Designing a nanobody against a DUF1902 protein

An aspartate on a helix stands out at this site, with a glutamate one turn away and a loop rich in nonpolar residues nearby. The target is a DUF1902 domain-containing protein from Gammaproteobacteria, and the binder is a nanobody. Every structure and binding outcome here comes from prediction, and nothing has been measured.

Target sequence: MKKTFNLDHPKIKVPRVVDSVKHEIRKFLKKERKKPLPSDTKYWGFDCRCGQSEEAAAVVELPLLMETIDDLVANNVMTIYVEITAKAVKVEDSPR

Starting nanobody: QVQLVESGGGSAQPGGSLRLSCAVSGSTSGIGIAGWFRQAPGKQRELVARINIAVGLINYADSVKGRFTISRDNGWNTVYLQSNSLKPEDSAVYYCNVKQVDKRLDESYSYWGQGTQVTVSS

This is the structural model for those sequences.
């Protein structure tokens, strides 16, 4: 996923728009996790970037992504870029 | 996998200042969010200040904006709360909190200190 979300919707309040953004992210993650694992792969991992734009986006750990979106919103950021890239975590490289 | 110990609490007069410290020990790799919460008797624990490291953002409760400053050292050894212009309503037990990512499980965990009492005389 490489997507810019506009939180300033003419008819929907910001908290509702944020909920829909989080739902879309959860759906994307669920879909990617269901994909067949390549050979020598233990599980799907994810690399995330998030920020007010693609250029300003920082690396964010997946488990902190939703709270990071909340922190951006609390700082009056109304356009949020989210990048989520699936990676095959190989058995040799797995921490699990 | 981290332990947190708060210090720097105590008594202050209105308008005074206290500097709270949170010593962070153990395996500190993967800490992405740190903050201070407080709880007064009969009230729910409330957020005071939070740092999100990845995006460089700091959030304060409205009740402390302009009076309190959260900071940390670069090594994650200590998280600070500089508490200025103290008021009686700032009296509470102050708790340090960190959120650490465990990449093995794709999870984050919260760790809490035992708290330090701040009492501002009325």
């Amino acid at each position: 996923m490489k997507k810019t979300f506009n939180l300033d919707h003419p008819k929907i309040k910001v908290p509702r728009v944020v909920d829909s953004v989080k739902h879309e992210i959860r759906k994307f993650l669920k879909k990617e996790r269901k994909k067949p694992l390549p050979s020598d792969t233990k599980y799907w991992g994810f690399d995330c970037r998030c920020g007010q734009s693609e250029e300003a986006a920082a690396v964010v750990e997946l488990p902190l992504l939703m709270e990071t979106i909340d922190d951006l919103v609390a700082n009056n950021v109304m356009t949020i870029y989210v990048e989520i890239t699936a990676k095959a975590v190989k058995v040799e490289d797995s921490p699990r | 996998q981290v332990q947190l110990v708060e210090s720097g609490g105590g008594s202050a007069q209105p308008g005074g200042s206290l500097r709270l410290s949170c010593a962070v020990s153990g395996s500190t790799s993967g800490i992405g969010i740190a903050g201070w919460f407080r709880q007064a008797p009969g009230k729910q624990r409330e957020l005071v200040a939070r740092i999100n490291i990845a995006v460089g953002l700091i959030n304060y409760a409205d009740s402390v904006k302009g009076r309190f400053t959260i900071s940390r050292d670069n090594g994650w050894n200590t998280v600070y709360l500089q508490s200025n212009s103290l008021k009686p309503e700032d009296s509470a037990v102050y708790y340090c909190n960190v959120k650490q990512v465990d990449k093995r499980l794709d999870e984050s965990y919260s760790y809490w200190g035992q708290g330090t009492q701040v009492t501002v005389s009325s």

Numbering runs sequentially along each chain, not by an antibody scheme. The aspartate is Asp71, and the nanobody's CDR2 loop gathers around it. Each trial alters the parent, meaning the best design so far. Substituted residues always belong to the binder, and the residues they touch belong to the target.

1. Q: Glu107 in CDR3 only grazes target Pro63. What follows from changing glutamate 107 to leucine? A: The substitution is predicted to be harmless, and the parent stays. Leucine also just grazes Pro63, so its nonpolar surface probably goes unused.

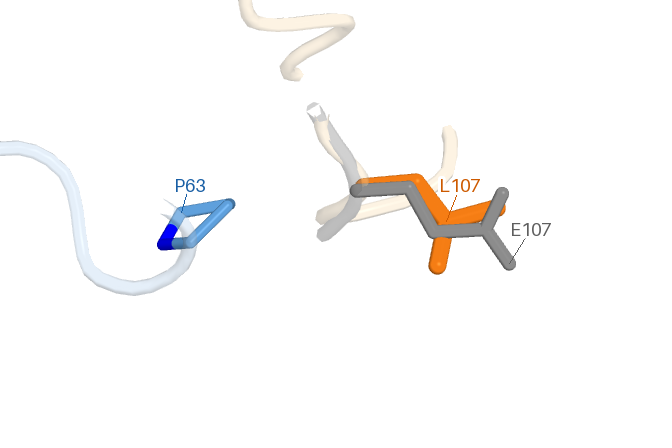
Glutamate 107 to leucine near Pro63, with the old side chain gray, the new one orange and the target blue. In every panel, a dashed line is a polar contact in that particular model; the text counts only contacts that most of the models share.

2. Q: Ser29 in CDR1 has no steady partner. How does serine 29 to aspartate fare? A: It performs about the same in silico and is not kept. Aspartate finds no partner either. Binder Asp106 comes to rest on target Pro63, without evident benefit.

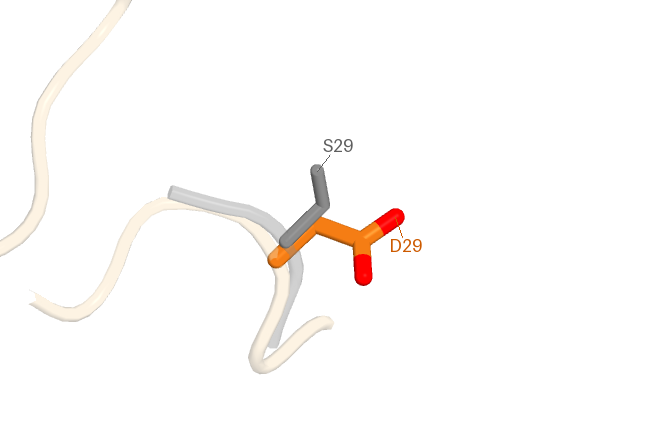
Serine 29 to aspartate, with no target residue near enough to draw.

3. Q: Asn52 in CDR2 hydrogen-bonds to target Thr68 and Asp71 and lies against the latter. What does asparagine 52 to tyrosine do? A: The modelled interface deteriorates sharply. No reliable binding arrangement emerges, perhaps because a bulky ring cannot fit where the compact amide serves both helix residues.

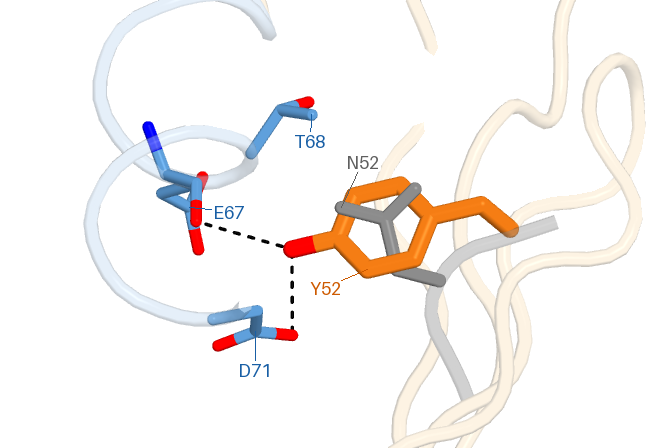
Asparagine 52 to tyrosine, with target Glu67, Thr68 and Asp71.

4. Q: In CDR3, Lys99 leans on and forms a salt bridge with target Glu67, while Lys103 rests on Glu61. What about lysine 99 to isoleucine with lysine 103 to arginine? A: The pair is predicted to be harmless, leaving the parent in place. Ile99 packs against Leu64, Arg103 adds a salt bridge to Glu61, and binder Asn59 reaches the backbone of Asp71. These gains may offset the lost bridge to Glu67.

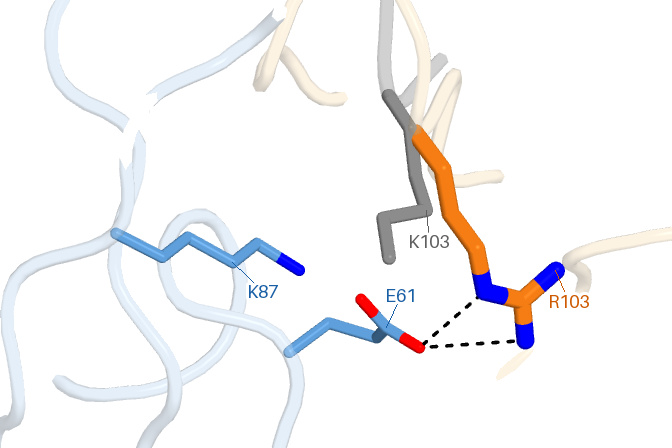
Lysine 103 to arginine, with target Glu61 and Lys87.

5. Q: Asn52 bonds to target Thr68 and Asp71, and Lys99 pairs with Glu67. What comes of asparagine 52 to tyrosine together with lysine 99 to tyrosine? A: The design underperforms badly in silico, and its placement is uncertain. Tyr52 does this alone, so little can be learned about Tyr99.

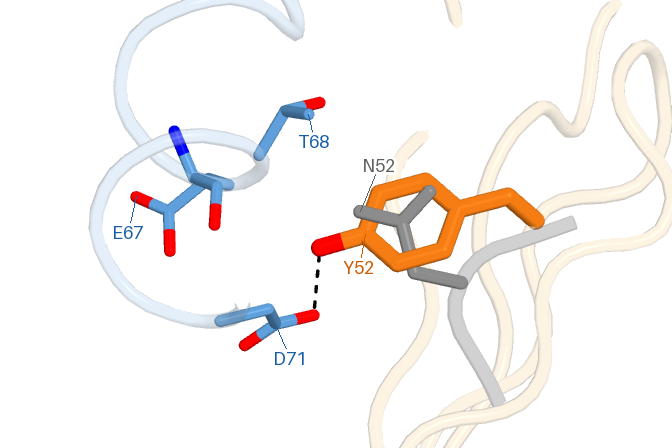
Asparagine 52 to tyrosine, beside target Glu67, Thr68 and Asp71.

6. Q: Ile33 in CDR1 sits against target Leu64 and Glu67, and Ser108 in CDR3 brushes Pro63 and Leu64. How do isoleucine 33 to valine and serine 108 to aspartate fare? A: Together they are predicted to be harmful. Val33 scarcely reaches Leu64, Asp108 presses on Pro63, and binder Asn59 loses its hydrogen bond to Asn75. Either the shorter side chain or a charge beside a nonpolar patch could be responsible.

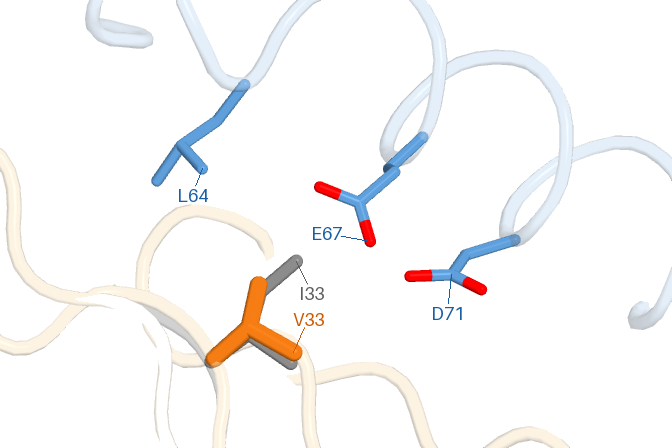
Isoleucine 33 to valine, with target Leu64, Glu67 and Asp71.

7. Q: Arg104 in CDR3 contacts target Pro95 and makes a backbone hydrogen bond to Arg96, while Ser108 skims Pro63 and Leu64. What happens with arginine 104 to histidine and serine 108 to tyrosine? A: The modelled interface deteriorates. Tyr108 covers Pro63 and Leu64, but His104 has no steady partner. Binder Asn52 no longer packs against Asp71, nor Lys103 against Glu61, so the added packing may come at a cost elsewhere.

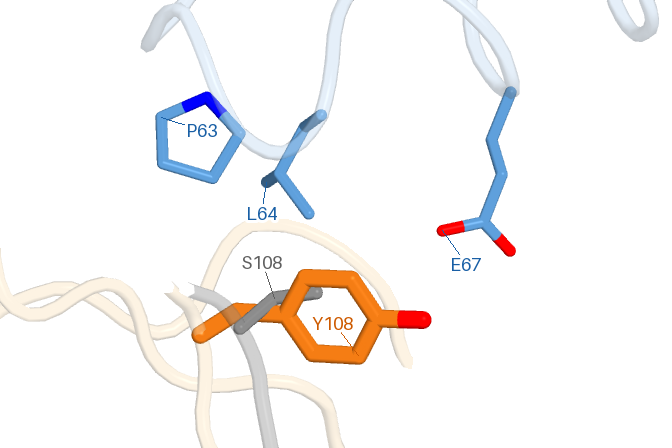
Serine 108 to tyrosine, with target Pro63, Leu64 and Glu67.

8. Q: Arg50 in CDR2 forms salt bridges with target Glu67 and Asp71. What is the effect of arginine 50 to tyrosine? A: This substitution underperforms in silico. Tyrosine touches and hydrogen-bonds to Asp71, but both bridges vanish, as does the packing of binder Asn52 there. A neutral ring seems a poor substitute for positive charge beside two carboxylates.

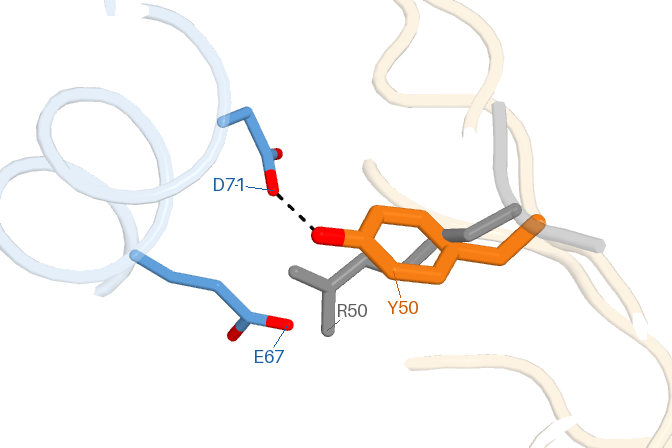
Arginine 50 to tyrosine, with target Glu67 and Asp71.

9. Q: Asn52 bonds to target Thr68 and Asp71, while Asp106 in CDR3 lightly touches Arg33, Leu62, Pro63 and Arg96. What of asparagine 52 to lysine with aspartate 106 to isoleucine? A: The combination is predicted to be very harmful. The nanobody finds no dependable position. Although lysine complements Asp71 in charge, it may be too long here, and Ile106 could also contribute.

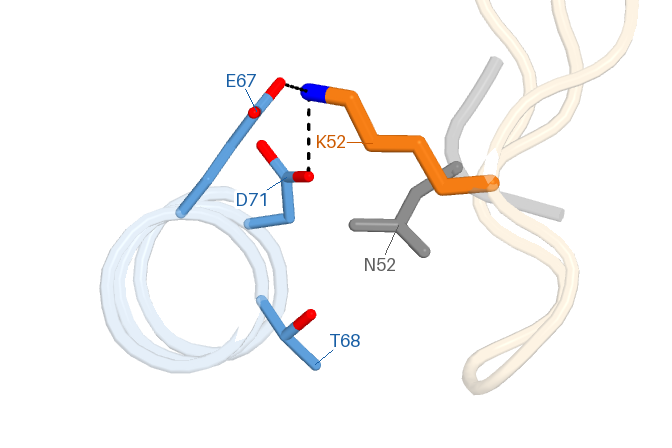
Asparagine 52 to lysine, with target Glu67, Thr68 and Asp71.

10. Q: Arg50 bridges target Glu67 and Asp71, and Leu57 in CDR2 lies on Asp71, Leu72 and Asn75. What follows from arginine 50 to proline and leucine 57 to phenylalanine? A: The modelled interface deteriorates greatly. Pro50 makes no lasting contact, Phe57 trades Asp71 for Val77, and binder Ala54 leaves Val60. Losing the charge probably matters, and proline may distort the backbone, but the two substitutions cannot be separated.

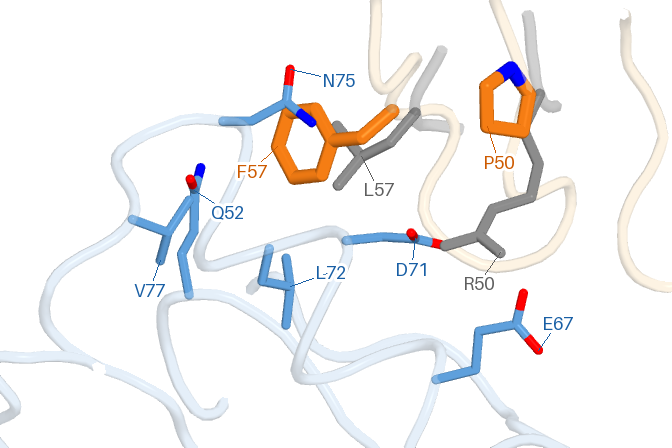
Arginine 50 to proline and leucine 57 to phenylalanine, with target residues including Glu67, Asp71, Leu72, Asn75 and Val77.

11. Q: Lys103 rests on target Glu61, and Ser108 brushes Pro63 and Leu64. How do lysine 103 to arginine and serine 108 to alanine perform? A: They outperform the parent in silico, and both are carried forward. Arg103 forms a salt bridge with Glu61, while Ala108 remains in light contact. The bridge may help, as may removing a hydroxyl near nonpolar residues, though neither substitution is tested alone.

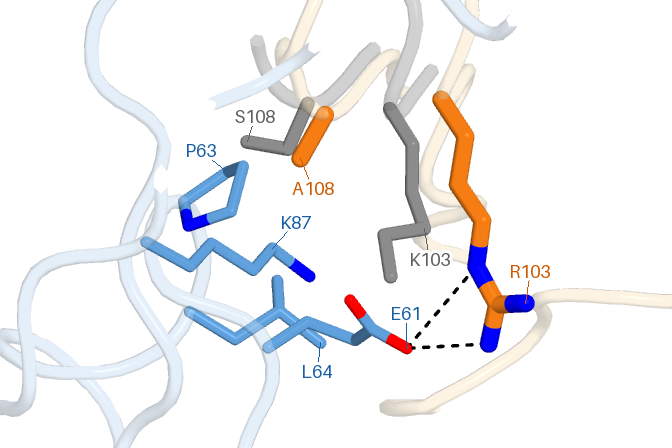
Lysine 103 to arginine and serine 108 to alanine, with target Glu61, Pro63, Leu64 and Lys87.

12. Q: Ile33 packs against target Leu64 and Glu67. What does isoleucine 33 to leucine do? A: The modelled interface improves, making this the new parent. Leucine keeps the same partners while other binder residues adjust. Arg50 now lies against Glu67 without bridging it, the Ile58 backbone bonds to Asn75, and Asn59 exchanges its Asn75 bond for contact with Ala74. Moving the side chain's branch point may let the surfaces settle together better.

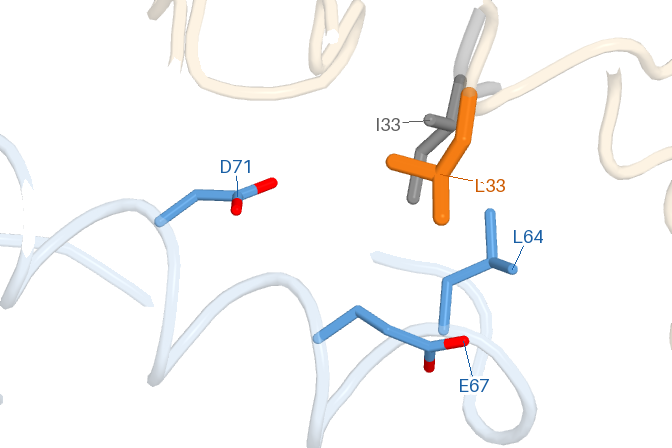
Isoleucine 33 to leucine, with target Leu64, Glu67 and Asp71.

13. Q: Val55 in CDR2 sits on target Thr68, and Arg104 now only grazes Tyr43. What comes of valine 55 to serine with arginine 104 to isoleucine? A: The pair underperforms by a wide margin in silico. Ile104 reaches Pro95 and Arg96, but Ser55 has no steady contact and binder Asn52 lets go of Asp71. Nonpolar bulk at 55 may help seat CDR2, although Ile104 could share the blame.

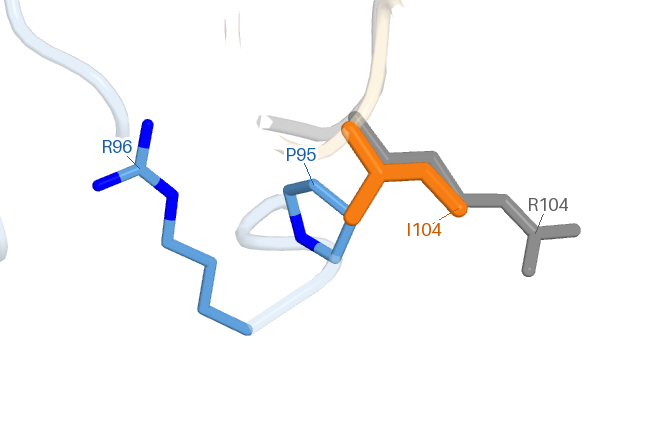
Arginine 104 to isoleucine, with target Pro95 and Arg96.

14. Q: Arg50 touches target Glu67 and bridges Asp71, while Arg103 lies against and bridges Glu61. What about arginine 50 to tyrosine and arginine 103 to tyrosine? A: The prediction is that they are severely harmful. The rings touch and hydrogen-bond to Asp71 and Glu61 respectively, apparently a poor exchange for the salt bridges. Binder Asp106 gains a bridge to target Arg33, but Ile58 loses Asn75 and Asn59 loses Ala74.

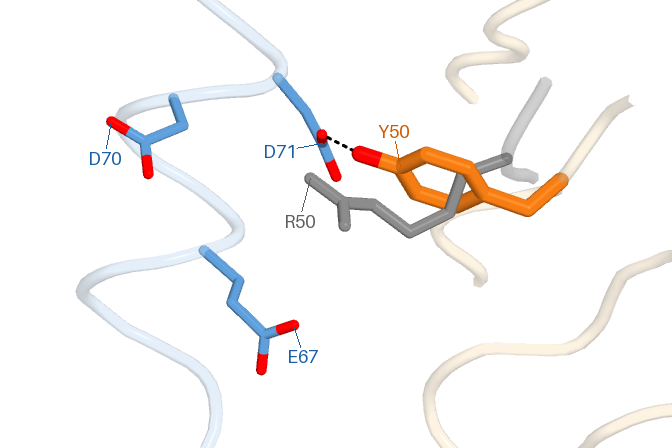
Arginine 50 to tyrosine, with target Glu67, Asp70 and Asp71.

15. Q: Asn52 still bonds to target Thr68 and Asp71, and Asp106 skims Leu62 and Pro63. How do asparagine 52 to tyrosine and aspartate 106 to arginine fare? A: The modelled interface deteriorates drastically. No trustworthy arrangement appears, as with Tyr52 before, so the effect of Arg106 stays hidden.

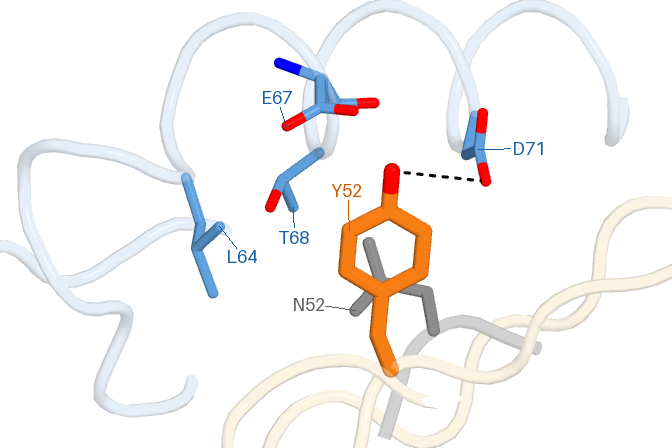
Asparagine 52 to tyrosine, with target Leu64, Glu67, Thr68 and Asp71.

16. Q: In CDR2, Ala54 touches target Val60 and Val55 touches Thr68. What happens with alanine 54 to tyrosine and valine 55 to isoleucine? A: The pair is predicted to be helpful and is kept. Tyr54 spreads across Val60, Glu61 and Leu64 and hydrogen-bonds to Glu61, while Ile55 covers Thr68, Asp71 and Leu72. Binder Ala108 settles onto Leu64, though Arg50 leaves Glu67 and Leu57 leaves Leu72. The larger side chains probably fill spare room, but their separate contributions are unknown.

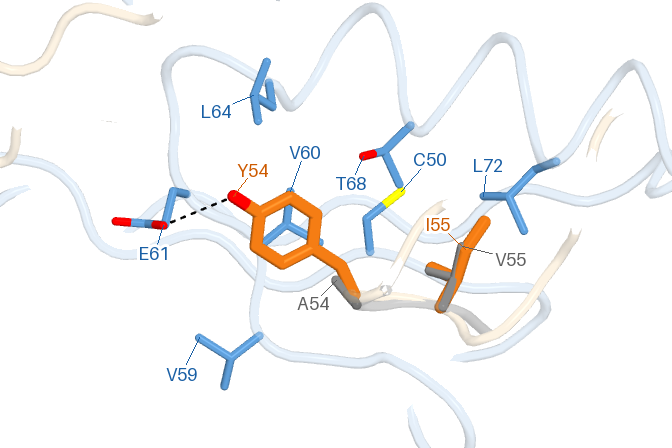
Alanine 54 to tyrosine and valine 55 to isoleucine, with target residues including Val60, Glu61, Leu64, Thr68 and Leu72.

The design from trial 16 is the overall best, carrying Leu33, Tyr54, Ile55, Arg103 and Ala108. It far outperforms the start in silico, and its interface is predicted with confidence.

Final nanobody: QVQLVESGGGSAQPGGSLRLSCAVSGSTSGIGLAGWFRQAPGKQRELVARINIYIGLINYADSVKGRFTISRDNGWNTVYLQSNSLKPEDSAVYYCNVKQVDRRLDEAYSYWGQGTQVTVSS

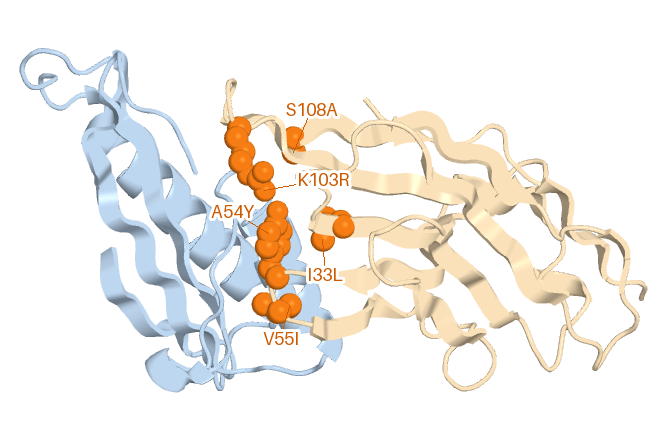
The final complex, with the target pale blue, the binder pale orange and the substituted side chains as orange spheres.

What does this target want? The predictions favor a close polar fit around its Asp71, with a salt bridge from binder Arg50 and hydrogen bonds from Asn52 and Asn59. Binder Arg103 supplies positive charge to target Glu61. Lys99 does the same for Glu67, though it may be replaceable.

Around these contacts, the predictions favor nonpolar packing: binder Leu33, Val101 and the small Ala108 against target Leu64, Tyr54 across Val60 and Glu61, Ile55 along Thr68 and Leu72, and Leu57 on Asn75. The substitutions tried at 29 and 107 offer little. The models argue against enlarging Asn52 or removing the charge at 50 and, less certainly, against shrinking the side chains at 33 and 55.